Side-chain swaps in a minibinder against an anti-sigma factor antagonist

The target was a bacterial anti-sigma factor antagonist, or possibly one domain of it, and the binder was a helical protein of 78 residues.

Target sequence: MEITVKTVEHVTVFEIVGDIDGKTAPQVLENVKAEAPSGGKVLLDMSQVPYMSSAGLRVLLSIYRYVSGGHGSLVLTGLNEEIKDTMDMTGFLSQFTTCDTVAEGIQALSD

Starting binder sequence: SAEALVRRIIEENKEAILKKFMEQPNKTLKTALKIFKKLMDEIYEKYGIVLSAEFLLEVALDLLEFVFKKQEKIEKAQ

In silico complex, binder last:
């Protein structure tokens, strides 16, 4: 799994490539904690994530709590239908602002 | 509290849930979540409790961890 981090219009964008599972999920949380400013705007670009396990879901919960606890904002982009279905079955999808594209996600996070 | 009641009901049903999961032809994340959702629907019908999405996710993840860890143990013992 590869994670690329960049800042676009005051949004910290995390581009994730590959599966989010028990081996890779902790790396996502570590990158968010290391790179996202406190109270900042965070975008997880998941358009290149084909699969997410239950460990991935738990890490998304941890990221949600971390960003919310710091009074920041979090958007997910590019979720495929399988991941959306999984998140919806737990009721977790409703906890996130989700967009189809990074551009839409940045717009959703803008004042 | 409502959350304590729900956690107790899930704990009391853990082994029944595992048995039902192990009986499924496909033992996937979705299959486990369908069983969990059915239990949550039954709890809602019986008690009328409204729970936060965050709490529901937490208990779902705890149950999934239990179920998949037990599945792994059962398959190793073959």
């Amino acid at each position: 799994m590869e994670i690329t981090v960049k800042t676009v219009e005051h949004v910290t964008v995390f581009e994730i490539v590959g599966d989010i599972d028990g081996k890779t999920a902790p790396q996502v949380l570590e990158n968010v904690k290391a790179e996202a400013p406190s109270g900042g705007k965070v975008l997880l670009d998941m358009s290149q994530v084909p699969y997410m396990s239950s460990a991935g879901l738990r890490v998304l919960l941890s990221i949600y709590r971390y960003v919310s606890g710091g009074h920041g904002s979090l958007v997910l982009t590019g979720l495929n239908e399988e991941i959306k279905d999984t998140m919806d079955m737990t009721g977790f999808l409703s906890q996130f602002t989700t967009c189809d594209t990074v551009a839409e996600g940045i717009q959703a996070l803008s004042d | 509290s409502a959350e304590a009641l729900v956690r107790r009901i899930i704990e009391e049903n853990k082994e029944a849930i595992l048995k039902k999961f192990m009986e499924q032809p496909n033992k996937t994340l979705k299959t486990a979540l369908k069983i969990f959702k059915k239990l949550m629907d039954e709890i809602y019908e019986k008690y009328g409790i409204v729970l936060s999405a965050e709490f529901l996710l937490e208990v779902a993840l705890d149950l999934l961890e239990f179920v998949f860890k037990k599945q792994e143990k059962i398959e190793k013992a073959q």

The target's site was mostly helical. It offered nonpolar side chains (L57, L61, M89, F92), basic residues (R58, R65) and acidic ones (E82, D85), and the binder met it with its second and third helices. All structures and binding effects described here were computed, not measured. Each candidate was made by swapping residues in the running best, initially the starting binder, and was compared with it.

Candidate 1. For the L29T, L33Q, L57S variant, binding was expected to be far weaker than the running best's. Binder L29 had rested on target T86, binder L33 on target M89 and T90, and binder L57 on target L61, T90 and F92. With all three made polar, no reliable pose emerged. The loss of nonpolar surface was a plausible cause, although no single swap could be blamed.

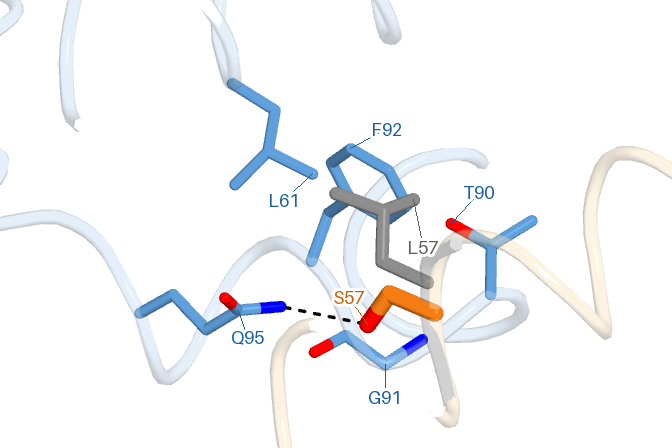
Binder swap L57S near target L61, T90 and F92, with the old side chain gray, the new one orange and target residues blue. Throughout, dashed lines are the polar contacts of just the one model drawn; the text goes by what most predictions agree on, which may be fewer bonds.

Candidate 2. With K30L, predicted binding stayed about level with the running best. On helix 2, the lysine had formed salt bridges with target E82 and D85 and packed against M89. Leucine touched only D85, while binder K37 gained contact with target M89 and binder L61 with target S54. The salt bridges appeared dispensable, perhaps because exposed ion pairs compete with water. The swap was not kept.

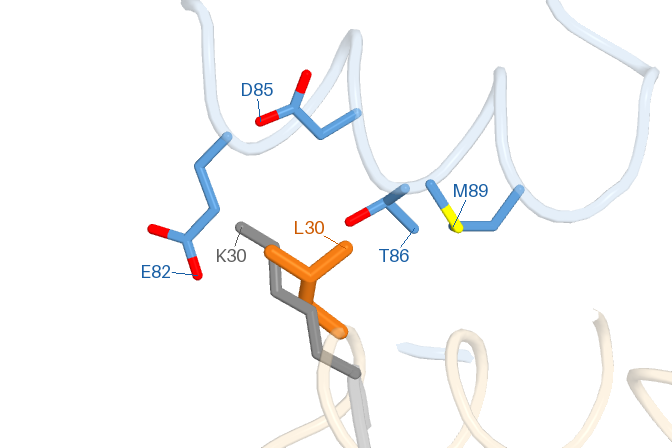
Binder swap K30L beside target E82, D85, T86 and M89.

Candidate 3. The D41E, E54S, L61F form was predicted to grip the target much less tightly. Binder D41 had made no steady contact, binder E54 had paired with target R65, and binder L61 had lain against target L57 and R58. The variant could not be placed with confidence. Either the lost charge or the bulky ring might have been responsible.

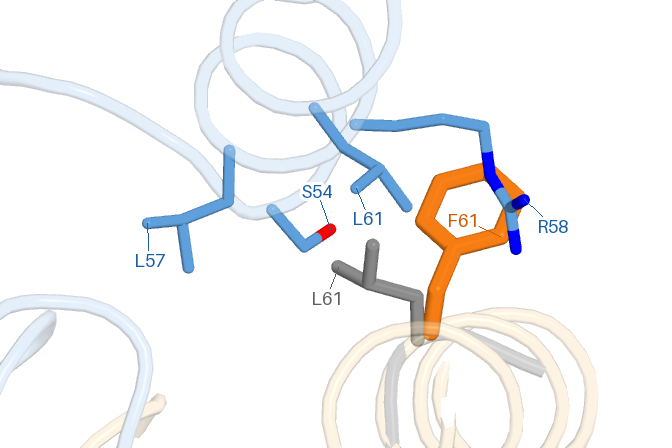
Binder swap L61F, overlaid on the earlier design's pose, with target S54, L57, R58 and L61.

Candidate 4. F68L was likely on par with the running best. The phenylalanine on helix 3 had no steady partner, and leucine only grazed target S54. The position seemed too peripheral to matter much, and the running best was retained.

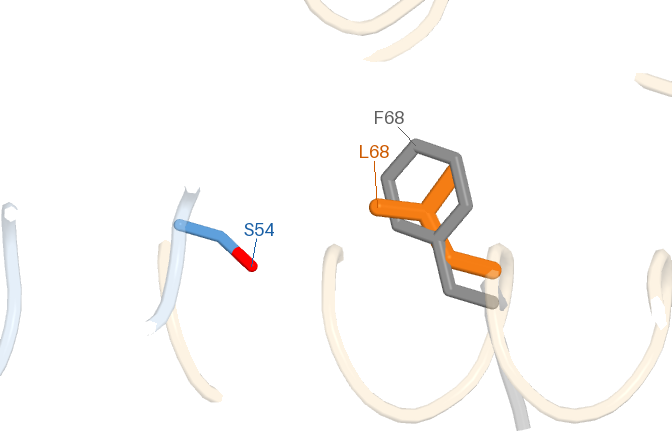
Binder swap F68L with target S54.

Candidate 5. For L29I, K30Y, L64F, much weaker binding was expected. The original residues had contacted target T86 (binder L29), E82, D85 and M89 (binder K30), and S54 (binder L64). No trustworthy pose was obtained. A branched side chain and two new rings may have crowded the interface, but their effects could not be separated.

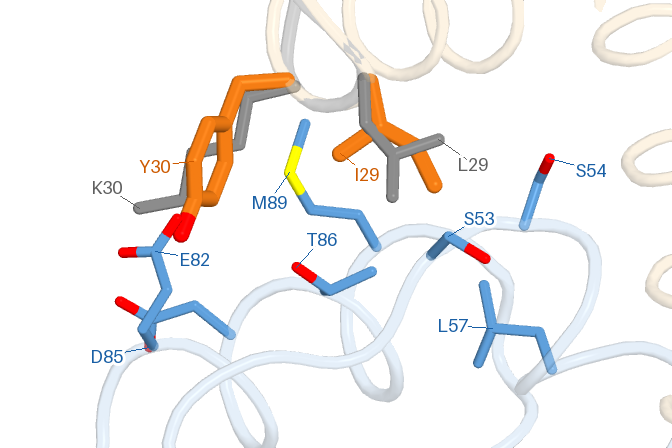
Binder swaps L29I and K30Y, overlaid on the earlier design's pose, near target E82, D85, T86 and M89.

Candidate 6. With L33Y, binding was expected to decrease relative to the running best. The leucine on helix 2 had sat against target M89 and T90, and tyrosine left the pose uncertain. This suggested too little room there for a large aromatic ring.

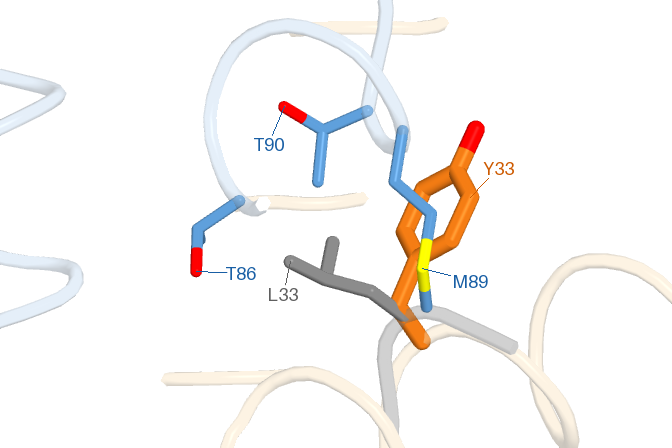
Binder swap L33Y with target T86, M89 and T90.

Candidate 7. The L61Y form gripped the target far less tightly in the prediction. On helix 3, binder L61 had packed against target L57 and R58, whereas the tyrosine variant had no dependable placement. As in candidate 3, a ring probably fitted this spot poorly, and here the swap was tested alone.

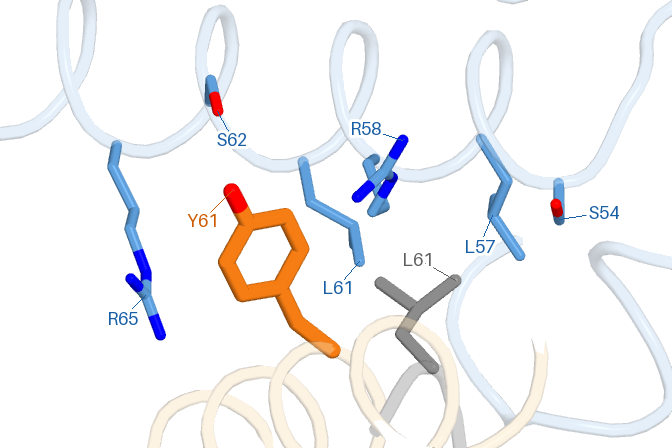
Binder swap L61Y near target S54, L57, R58 and L61.

Candidate 8. N13S was likely neither a better nor a poorer binder. Neither side chain at this helix 1 position held a steady contact with the target, consistent with the lack of effect. Binder L61 picked up a contact with target S54, but the swap was not carried forward.

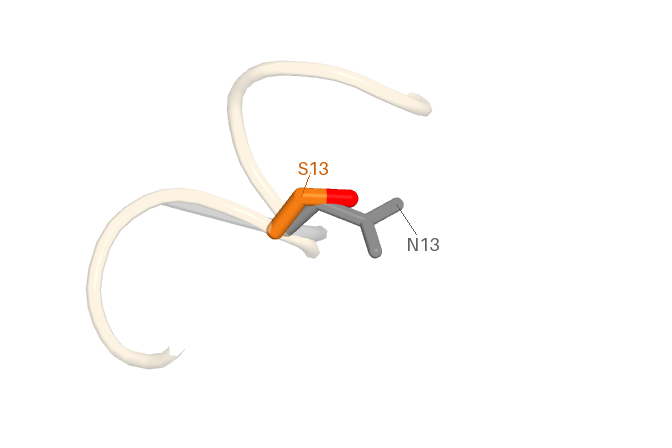
Binder swap N13S, with no target residue close enough to draw.

Candidate 9. For E58Y, binding was expected to be weaker than the running best's. The glutamate on helix 3 had formed a salt bridge with target R65, and with tyrosine the pose became doubtful. Lost charge pairing, added bulk or both could have accounted for this.

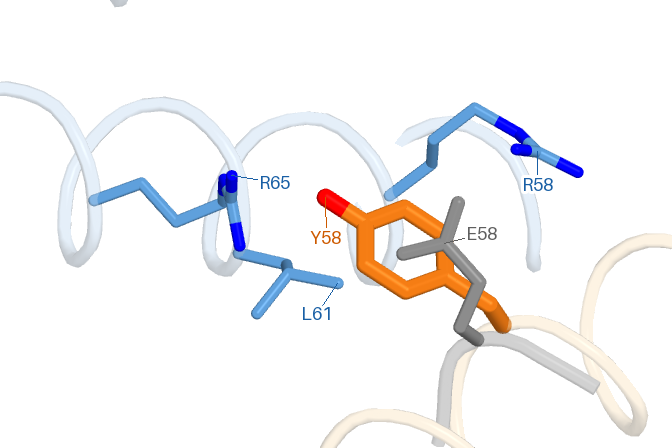
Binder swap E58Y with target R58, L61 and R65.

Candidate 10. With L57M, predicted binding increased. Binder L57, on helix 3, had touched target L61, T90 and F92. Methionine kept L61 and F92 and exchanged T90 for G91 and Q95, while binder A60 gained target T90 and binder L61 gained target F92. The longer, flexible side chain apparently reached further across the patch while remaining nonpolar. This variant became the running best.

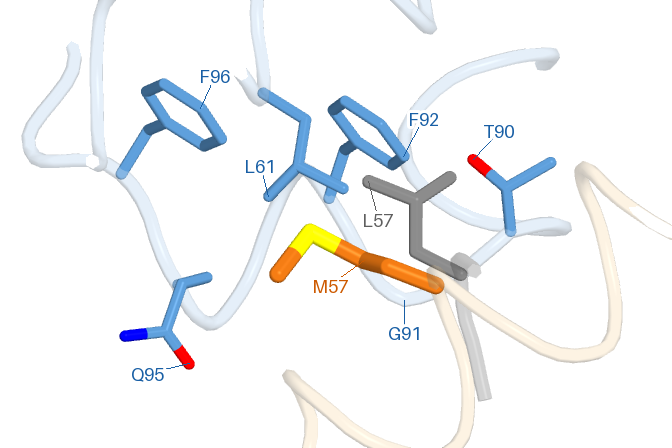
Binder swap L57M among target L61, T90, G91, F92 and Q95.

Candidate 11. The L33T form was predicted to grip the target much more tightly. In the running best, the leucine contacted target T86, M89 and T90, and threonine kept only the first two. Binder K37 gained target M89, while binder K30 lost both salt bridges but packed against target E82. Binder L61 also lost contact with target L61. The contacts alone did not explain so large a gain, although a smaller side chain may have let helix 2 seat better, in keeping with the tyrosine result. L33T was carried forward.

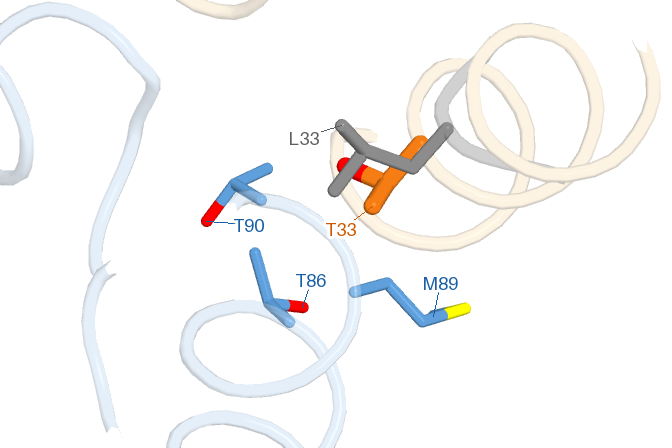
Binder swap L33T with target T86, M89 and T90.

Candidate 12. K37G was likely a poorer binder than the running best. The lysine on helix 2 had packed against target M89, and glycine made no steady contact. A new contact between binder T33 and target T90 evidently did not compensate. Glycine both removed the side chain and may have loosened the helix.

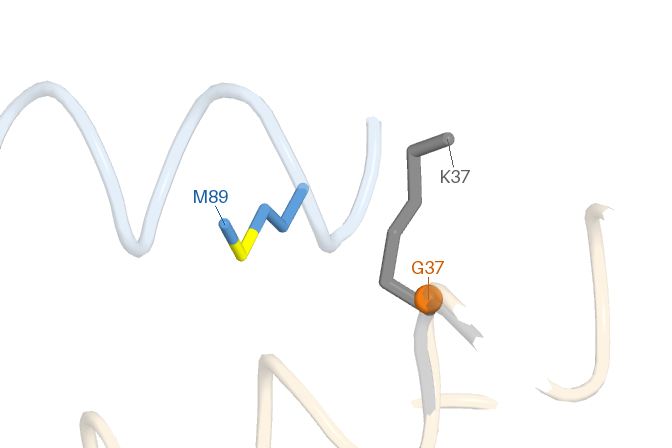
Binder swap K37G with target M89.

Candidate 13. For K34I, D62Q, F68S, stronger binding was expected. Isoleucine preserved the lysine's contact with target M89, binder Q62 gave up the aspartate's salt bridge with target R58, and position 68 still only brushed target S54. Binder L29 gained packing and a backbone hydrogen bond with target Y51, and binder K30 recovered its bridge to target D85. A nonpolar neighbor may have suited M89, but no swap could be credited individually. All three entered the running best.

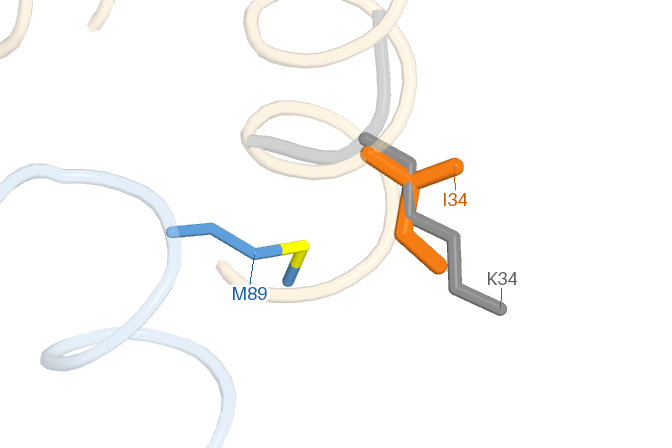
Binder swap K34I with target M89.

Candidate 14. With L56F, binding was expected to remain about level. Both side chains packed against target T90 and G91, so this helix 3 position seemed to accommodate a ring without benefiting from it. Leucine was retained.

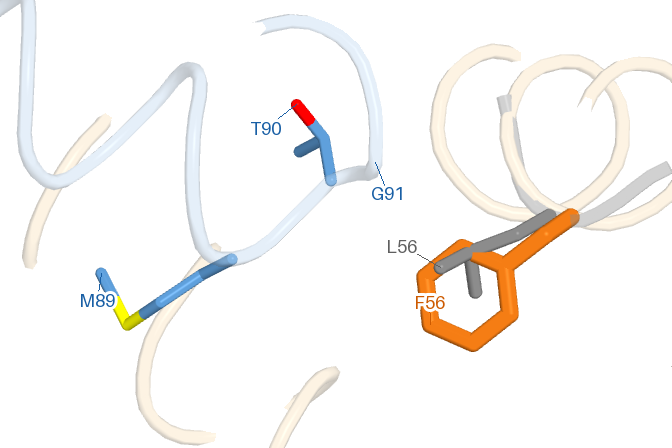
Binder swap L56F with target M89, T90 and G91.

Candidate 15. The T33L, M57L, L61M form had a far weaker predicted grip and no credible pose. Binder T33 had contacted target T86 and M89, binder M57 the patch around target F92, and binder L61 target L57, R58 and F92. Two swaps reversed earlier gains, so the effect of L61M itself remained unknown.

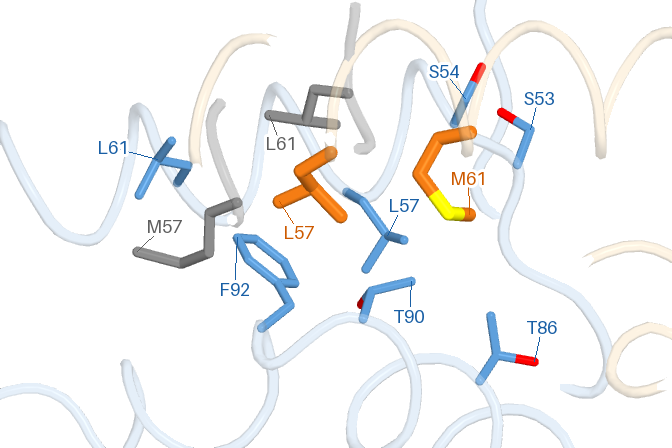
Binder swaps M57L and L61M near target L57, L61, T90 and F92.

Candidate 16. I34P was likely a much poorer binder. Proline lost the isoleucine's contact with target M89, and the pose shifted. Binder F36 now met target M89 and T90, and binder K37 met target D88, while binder L29 lost target Y51 and S53. Proline lacks a backbone amide hydrogen and probably distorted helix 2.

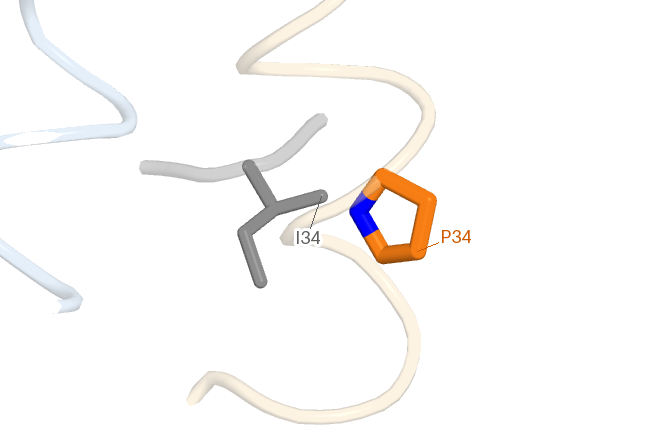
Binder swap I34P, with the old binder overlaid on the new pose and no target residue close enough to draw.

Candidate 17. For T33I, K37M, L64G, binding was expected to be far weaker. Binder T33 and K37 had both packed against target M89, and binder L64 had lightly touched target S54, L57 and T90. The variant's placement was unreliable. Added bulk at 33 or a glycine within helix 3 were possible causes, but neither was isolated.

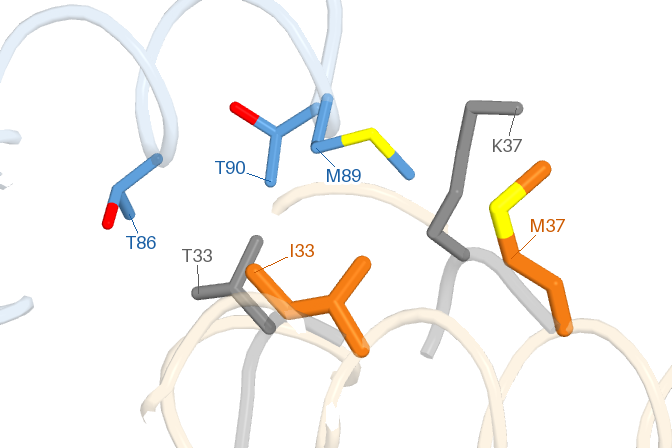
Binder swaps T33I and K37M with target T86, M89 and T90.

Candidate 18. With K30V, predicted binding was about unchanged. Valine kept the lysine's packing against target E82 but lost the salt bridge with D85. As with K30L, the charge appeared unnecessary, and the swap was not adopted.

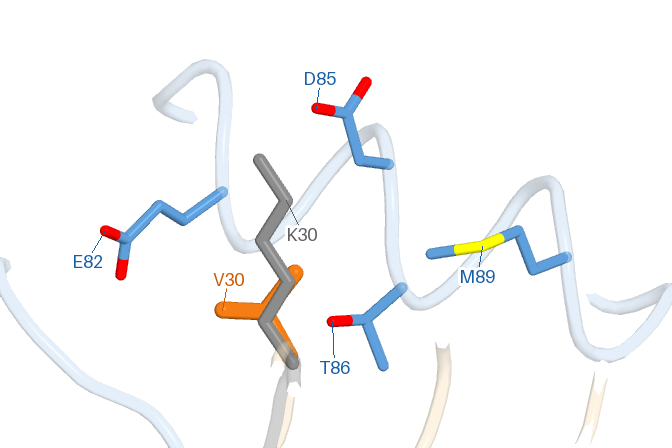
Binder swap K30V with target E82, D85, T86 and M89.

The best design overall was candidate 13, carrying L33T, K34I, L57M, D62Q and F68S. Its interface was modelled with confidence, and it was predicted to bind far better than the starting binder.

Final binder sequence: SAEALVRRIIEENKEAILKKFMEQPNKTLKTATIIFKKLMDEIYEKYGIVLSAEFLMEVALQLLEFVSKKQEKIEKAQ

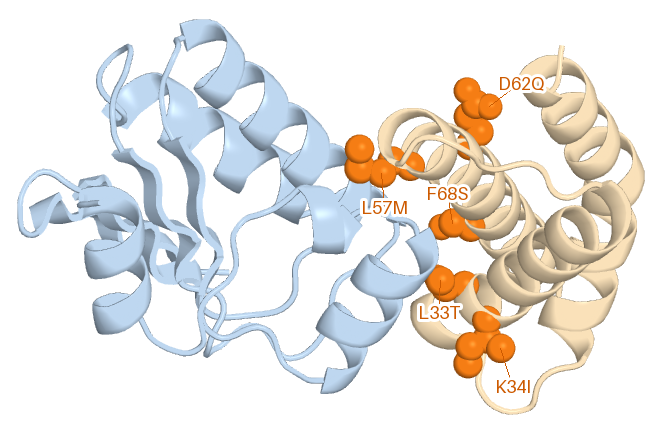
The final complex, with the target pale blue, the binder pale orange and side chains that differ from the start as orange spheres.

The predictions favored close, mostly nonpolar packing from two intact helices. On binder helix 2, they favored a small threonine at 33 against target T86 and M89, with I34 and K37 also covering M89. Binder L29 spanned target Y51, S53, S54, L57 and T86, although it was never swapped alone. On helix 3, they favored a flexible methionine at 57 against target L61, G91, F92 and Q95, and leucine at 61 against target L57, R58 and F92. Binder L56 and A60 covered target T90.

Binder E54 and E65 paired with target R65 and R58, respectively, but their individual value was untested. The charge at binder position 30 seemed optional, and positions 13, 56 and 68 tolerated the swaps tried singly. The predictions disfavored tyrosine at binder positions 33, 58 and 61, proline at 34, glycine at 37, and making the leucines at 29, 33 and 57 polar all at once.